Q: What is the target?

A: A PepSY domain-containing protein from Algoriphagus, possibly just one domain of it. The binder is a nanobody.

Q: I have the sequences, each numbered consecutively from its first residue.

Target: MKTSIKLFTLILFTFLMACSSTDAEDPLDVFREIAYNSLTATEKSSLIGDWKEAEVGSWVDGYYLVSFATKDDSTLGPIRVVVDPVRGVVIEKLPRF

Starting nanobody: EVQLVESGGGLVQTGDSLRLSCAASGSTSSIEVTAWFRQAPGKQRELVARVDSSGTTAYADFAKVRFTISRDTAKQTVYLQMSSLRPEDTAVYYCAVLTPRAAYWGQGTQVTVSS

The predicted pose of the binder on its target:
């Protein structure tokens, strides 16, 4: 009884620590990464924060829009990349708005 | 869906002024940014000016002094006032809008500035 309880408690605690310490994958991170890898070195250097912070929204034709905040947003707007989630490719990088 | 109708282009002389108009129709309440772009022969398309839904504007460096973007919300129309025109301003000028779900483009209007 006591030994079984301690073992169960240790396993549960280890599982909770593993869950809390792992990078739980956001299912949209694959699309953020596809978009990020399409950026030039200059564009990457302009980003505010990590690429995992990019906003993902729906776009026409079943595409996704991945938007990266940049230090130039007040003049150029964010960097916006259209991704096809079925094929896993970049459709286009929008002009800066 | 948003439709854009551009007007106001033409042939002018160096030093002239010209006002381009971009009339929007359709789902215009969804528009987050309206912008003017231009493309000169042999060059890449470049931003000229933009205005967002809050009325905040931004300009390319070449446009800051001589061009003004403005919006008439009652007419659903965005203007580009161009002053002191130069031969290097010769280009096709495009209106574009950005919504949360799509970008929409006009067909472009030719501006030609002769010396």
């Amino acid at each position: 009884m006591k030994t079984s309880i301690k073992l169960f408690t240790l396993i549960l605690f280890t599982f909770l620590m593993a869950c809390s310490s792992t990078d739980a994958e956001d299912p949209l991170d694959v699309f953020r990464e596809i978009a990020y890898n399409s950026l030039t070195a200059t564009e990457k250097s302009s980003l505010i924060g990590d690429w995992k912070e990019a906003e993902v929204g729906s776009w026409v034709d079943g595409y996704y829009l991945v938007s990266f905040a940049t230090k130039d947003d007040s003049t150029l707007g964010p960097i916006r990349v259209v991704v096809d989630p079925v094929r896993g490719v970049v459709i286009e990088k929008l002009p800066r708005f | 869906e948003v439709q854009l109708v551009e007007s106001g282009g033409g042939l002018v002389q160096t030093g002239d002024s010209l006002r381009l108009s971009c009339a929007a129709s359709g789902s215009t309440s969804s528009i987050e940014v309206t912008a003017w772009f231009r493309q000169a022969p042999g060059k890449q398309r470049e931003l000229v000016a933009r205005v967002d839904s809050s009325g905040t504007t931004a300009y390319a460096d070449f446009a800051k002094v001589r061009f003004t973007i403005s919006r008439d919300t009652a007419k659903q129309t965005v203007y580009l006032q161009m002053s002191s025109l130069r031969p290097e301003d010769t280009a096709v000028y495009y209106c574009a809008v950005l919504t949360p779900r799509a970008a929409y483009w006009g067909q472009g209007t030719q501006v030609t500035v002769s010396s």

Where is the site?

A: It spans the target's helical Asp73 to Leu76, strand residues Ser58 to Val60, Leu65 and Arg80, and loop residues Gly77 and Leu94 to Phe97. All structures and binding effects here are computed, not measured. Each design is compared with the baseline, the best design so far.

Q: Does mutating the binder's Ser53 to Thr and Pro100 to Gly make the association less stable?

A: Yes, far less stable in prediction, with no reliable pose. Ser53 in CDR2 has no steady contact, and Pro100 in CDR3 only grazes target Ser58, Trp59 and Leu65. Contacts explain little, though glycine may loosen a loop that proline stiffens.

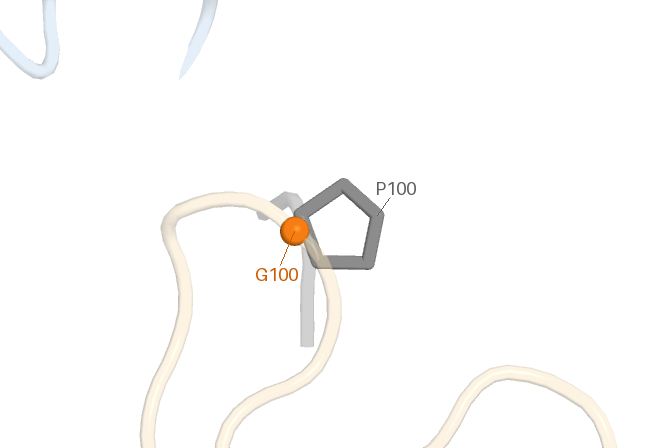
Pro100 to Gly on the baseline pose, with the old side chain gray and the new orange; target residues, blue elsewhere, are too distant to draw. These views use one predicted model apiece and draw its polar contacts as dashes; the discussion ignores those that don't recur across predictions.

Q: Can you tell me whether Arg101 to Tyr with Ala102 to Leu improves affinity?

A: No, predicted affinity drops steeply. In the baseline's CDR3, Arg101 makes a backbone-to-backbone hydrogen bond with target Val60, and Ala102 packs against that valine. The mutant has no dependable pose, perhaps because leucine crowds this close approach.

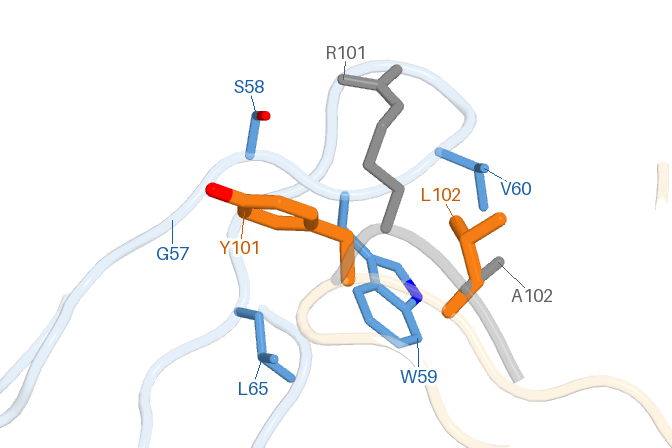
Arg101 to Tyr and Ala102 to Leu on the baseline pose, near target Ser58, Trp59 and Val60.

Q: What is the effect of Val33 to Ala with Arg101 to Gln?

A: Negative, and strongly so in the model, which finds no convincing pose. Val33 in CDR1 rests against target Phe97, and alanine would cover less of that ring. Glutamine could in principle keep the backbone bond to target Val60, but it removes a positive charge.

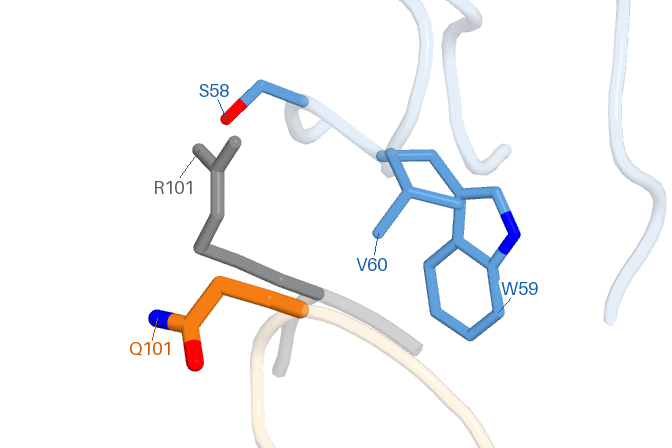
Arg101 to Gln beside target Ser58, Trp59 and Val60.

Q: Do Leu98 to Phe and Arg101 to Leu make a better binder?

A: No, a much worse one is predicted, with its placement uncertain. Leu98 in CDR3 nestles against target Trp59, Arg80 and Phe97, where a rigid ring may not fit. The Arg101 mutation could also disturb the pairing with target Val60.

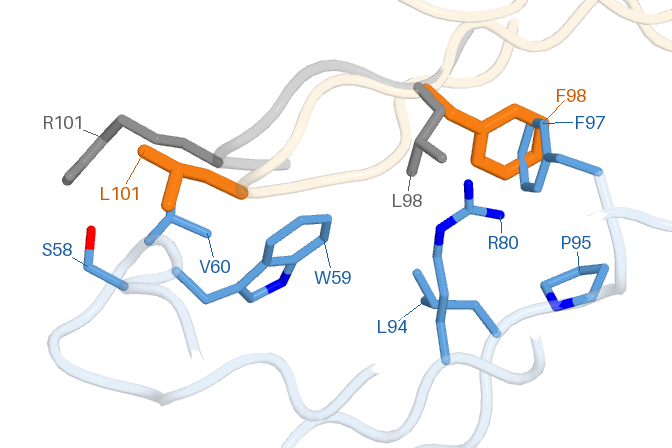
Leu98 to Phe and Arg101 to Leu on the baseline pose, near target Trp59, Val60, Arg80 and Phe97.

Q: True or false: Leu98 to Glu with Arg101 to Tyr boosts affinity.

A: False; computed affinity falls sharply, and no clear pose emerges. Glutamate might seem a partner for target Arg80, but it would put a charge against target Trp59 and Phe97, where leucine offers hydrocarbon. The tyrosine may contribute too.

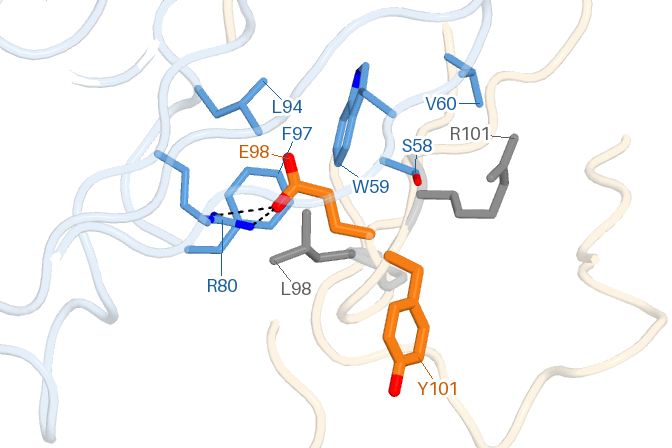
Leu98 to Glu and Arg101 to Tyr beside target Trp59, Val60, Arg80 and Phe97.

Q: Do Ala58 to Val and Ala102 to Thr destabilize the complex?

A: Yes, the modelled association is much less stable. Ala58 in CDR2 lies against target Thr75, and Ala102 against target Val60. Both replacements branch close to the backbone and may need more room than these spots offer, though no reliable pose confirms it.

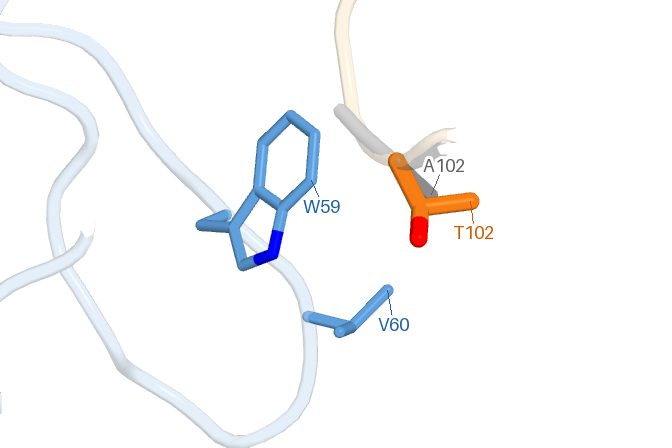
Ala102 to Thr beside target Trp59 and Val60.

Q: Would you say Ala58 to Leu with Val97 to Leu improves affinity?

A: No, expected affinity drops a long way, and the pose becomes doubtful. The binder's Val97, in CDR3, only brushes target Phe97. Leucine at 58 again adds bulk where alanine meets target Thr75, which may obstruct the fit.

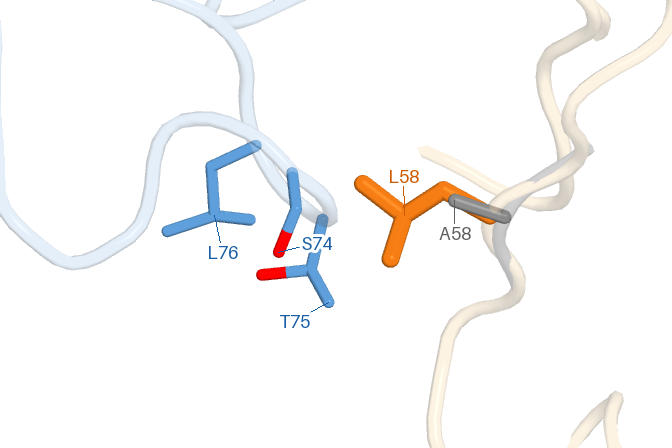
Ala58 to Leu on the baseline pose, near target Ser74, Thr75 and Leu76.

Q: What is the effect of Leu98 to Ile with Ala102 to Leu?

A: Heavily negative in prediction, with no settled pose. Isoleucine keeps leucine's size and hydrophobicity but presents a different shape to target Trp59, Arg80 and Phe97. Leucine at 102 could equally be responsible, by crowding target Val60.

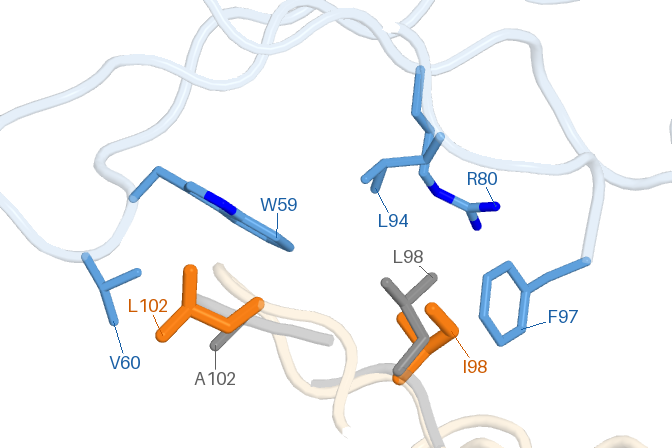
Leu98 to Ile and Ala102 to Leu on the baseline pose, near target Trp59, Val60, Arg80 and Phe97.

Q: Is the binder better with Arg50 to Tyr and Ala102 to Phe?

A: No, it is predicted to be far worse and cannot be placed with confidence. Arg50 in CDR2 hydrogen-bonds to the backbone of target Asp73, Ser74, Thr75 and Phe97, and also packs on Phe97. One tyrosine hydroxyl is unlikely to replace that network, and phenylalanine adds considerable bulk beside target Val60.

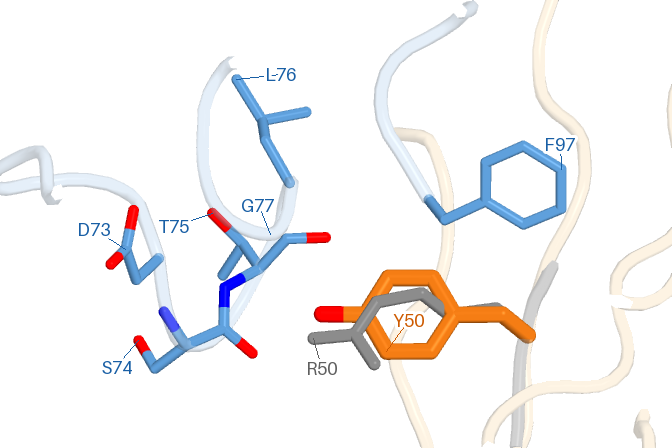
Arg50 to Tyr on the baseline pose, near target Asp73, Ser74, Thr75 and Phe97.

Q: True or false: Ala35 to Thr with Arg50 to Lys raises affinity.

A: True, predicted affinity goes up, and this becomes the baseline. Thr35 in CDR1 packs against target Phe97, as alanine does. Lys50 loses the bond to target Ser74 but keeps those to Asp73, Thr75 and Phe97, and packs against Thr75 as well as Phe97. The binder's Phe37 gains contact with target Arg96, and its Ala103 with target Phe97. Lysine's compact charged tip may allow closer seating, but either mutation could supply the gain.

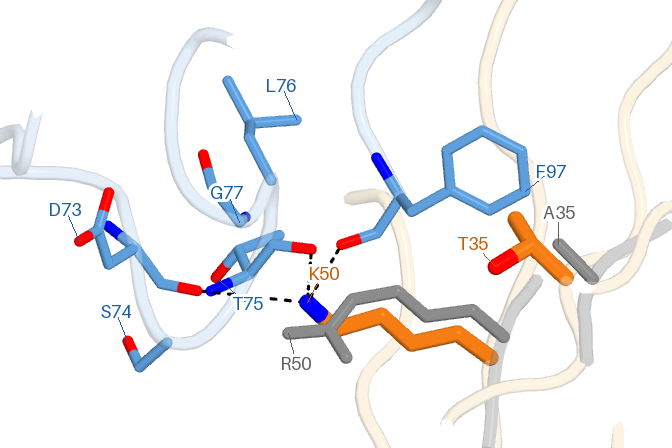
Arg50 to Lys and Ala35 to Thr beside target Asp73, Ser74, Thr75 and Phe97.

Q: Do Lys50 to Gln and Arg101 to Met make the association less stable?

A: Yes, much less stable as modelled, and the binder adopts a different pose. Gln50 leaves lysine's partners, bonding instead to the backbone of target Gly62 and packing against Val86. Met101 has no steady contact, so the bond to target Val60 disappears. Removing two positive charges may undo the original anchoring.

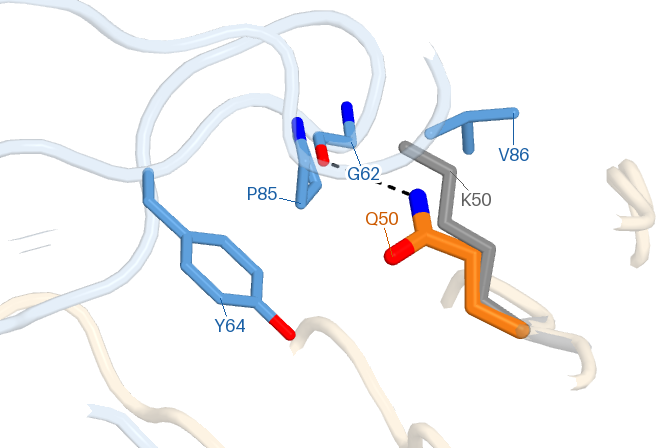
Lys50 to Gln with the designs superimposed, near target Gly62, Tyr64, Pro85 and Val86.

Q: Could you tell me whether Ala96 to Val with Leu98 to Ala improves affinity?

A: No, computed affinity drops substantially, leaving no trustworthy pose. Both CDR3 residues pack against target Phe97. Valine may crowd the ring, while alanine at 98 probably leaves a gap beside target Trp59 and Arg80.

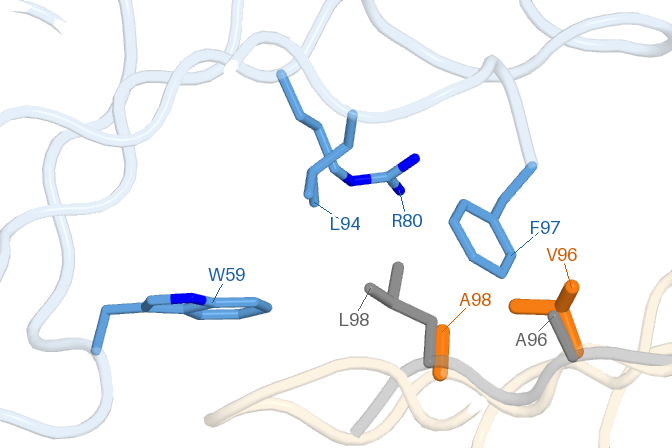
Leu98 to Ala and Ala96 to Val on the baseline pose, near target Trp59, Arg80 and Phe97.

Q: What do the binder mutations Tyr59 to Gln and Val97 to Ser do to binding?

A: Positive, by prediction, and both join the baseline. Before and after, position 59 in CDR2 only skims target Thr75, and position 97 only skims target Phe97. The binder's Ala103 even loses its packing on Phe97, so contacts do not explain the gain. These smaller, polar residues may act through the nanobody's own conformation.

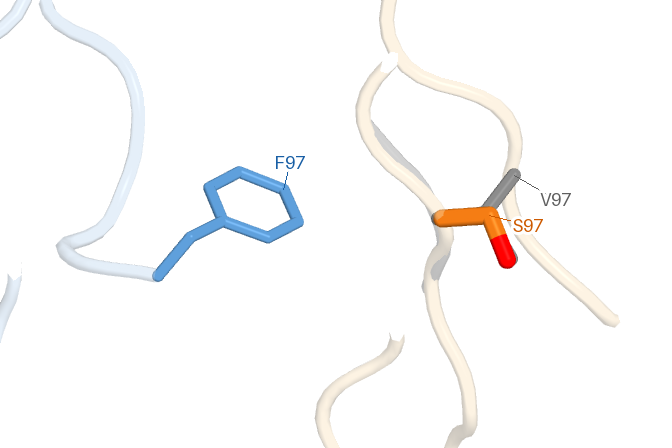
The binder's Val97 to Ser beside target Phe97.

Q: Do Ser97 to Gln and Leu98 to Gly make a better binder?

A: No, a far worse one is expected, without a credible pose. Ser97 has little contact to lose. Glycine, however, removes the whole side chain that meets target Trp59, Arg80 and Phe97, and may also slacken CDR3.

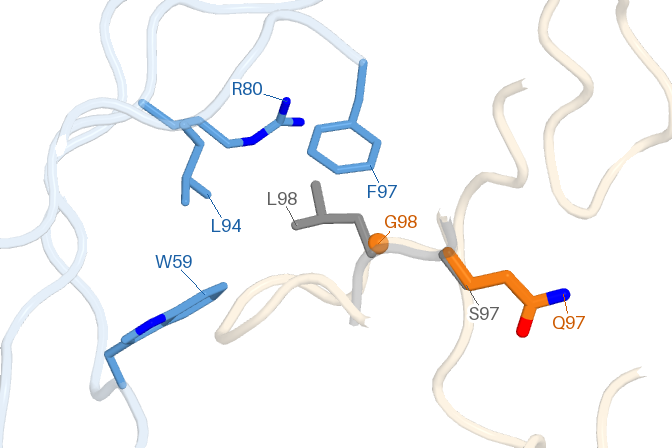
Leu98 to Gly and Ser97 to Gln on the baseline pose, near target Trp59, Arg80 and Phe97.

Q: True or false: Ser97 to Thr with Thr99 to Pro boosts affinity.

A: False; predicted affinity goes far down, and the pose is unresolved. Ser97 just grazes target Phe97, and Thr99 target Trp59, so lost contacts say little. Proline restricts the backbone and might displace neighboring Leu98.

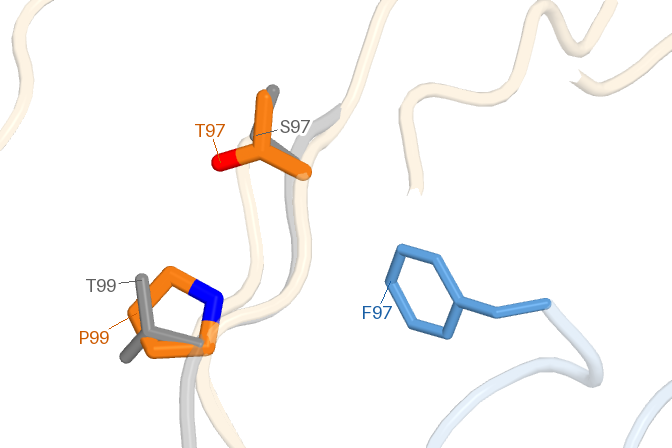
Ser97 to Thr and Thr99 to Pro on the baseline pose, near target Phe97.

Q: Do Thr35 to Ala and Thr56 to Ala destabilize the association?

A: Yes, the computed loss of stability is large. Thr35 only lightly touches target Phe97 in this baseline, whereas the restored alanine packs against it. Position 56 in CDR2 has no steady contact either way. Contacts do not account for the loss; either threonine might support the binder's own structure.

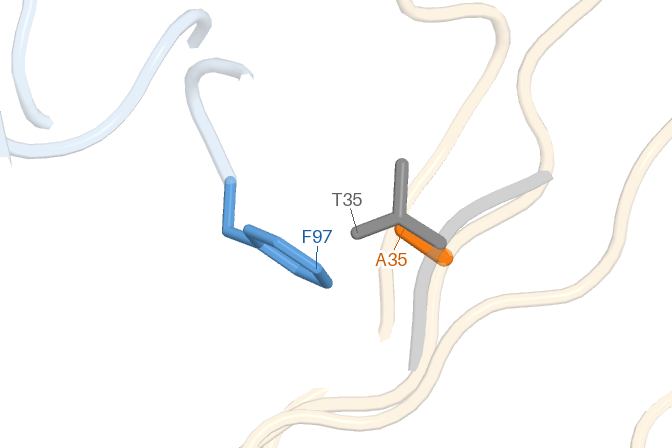
Thr35 to Ala beside target Phe97.

Q: Can you say whether Leu98 to Gln with Ala103 to Gln improves affinity?

A: No, modelled affinity drops greatly, with no dependable pose. Glutamine at 98 would put a polar amide where leucine meets target Trp59, Arg80 and Phe97. Ala103 in CDR3 only brushes target Trp59 and Phe97, and a longer side chain may intrude there.

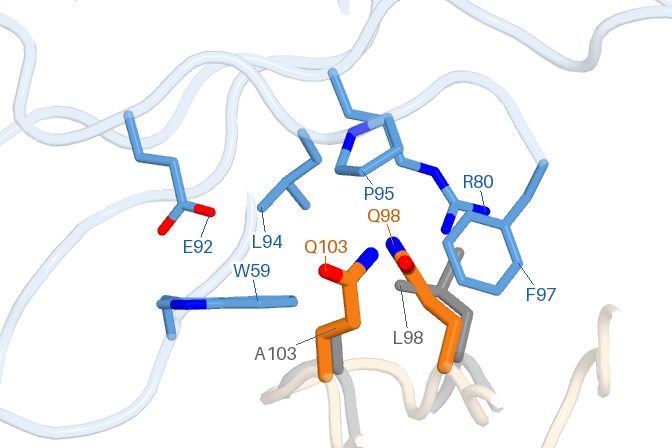
Leu98 to Gln and Ala103 to Gln beside target Trp59, Arg80, Pro95 and Phe97.

Q: Which design is best overall?

A: The one carrying Ala35 to Thr, Arg50 to Lys, Tyr59 to Gln and Val97 to Ser. It is predicted to bind far better than the start, with a confidently modelled interface.

Its sequence is: EVQLVESGGGLVQTGDSLRLSCAASGSTSSIEVTTWFRQAPGKQRELVAKVDSSGTTAQADFAKVRFTISRDTAKQTVYLQMSSLRPEDTAVYYCASLTPRAAYWGQGTQVTVSS

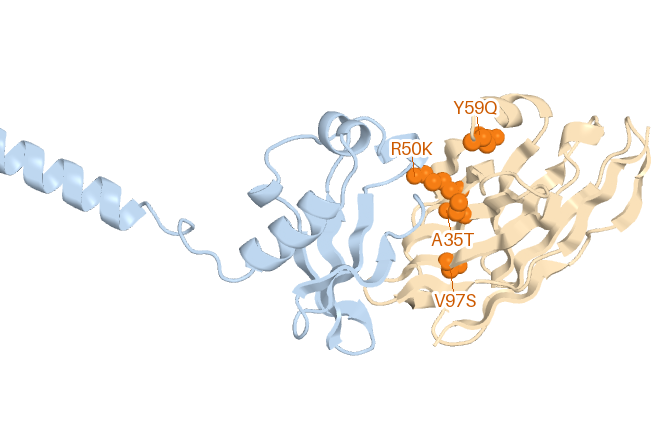
The whole final complex, with the target pale blue, the binder pale orange and the mutated side chains as orange spheres.

Q: What does this target want from a binder?

A: The predictions favor surrounding target Phe97 with the binder's Val33, Phe37, Ala96, Leu98 and the stem of Lys50. Framework residues Phe37, Arg45 and Trp105 cover target Pro95, with Phe37 also reaching Arg96. Position 50 appears to need a long, positive hydrogen-bond donor for the backbone of target Asp73, Thr75 and Phe97. Leucine suits position 98, against target Trp59 and Arg80, while Arg101 pairs its backbone with target Val60 and small Ala102 packs alongside. Thr35, Gln59 and Ser97 accompany the predicted gains despite little contact in the final design.

The predictions argue against replacing Leu98 or Arg101, enlarging Ala58 or Ala102, removing the charge at 50, or moving proline into or out of CDR3 positions 99 and 100. Every mutation comes paired with another, so these preferences for individual positions remain inferences.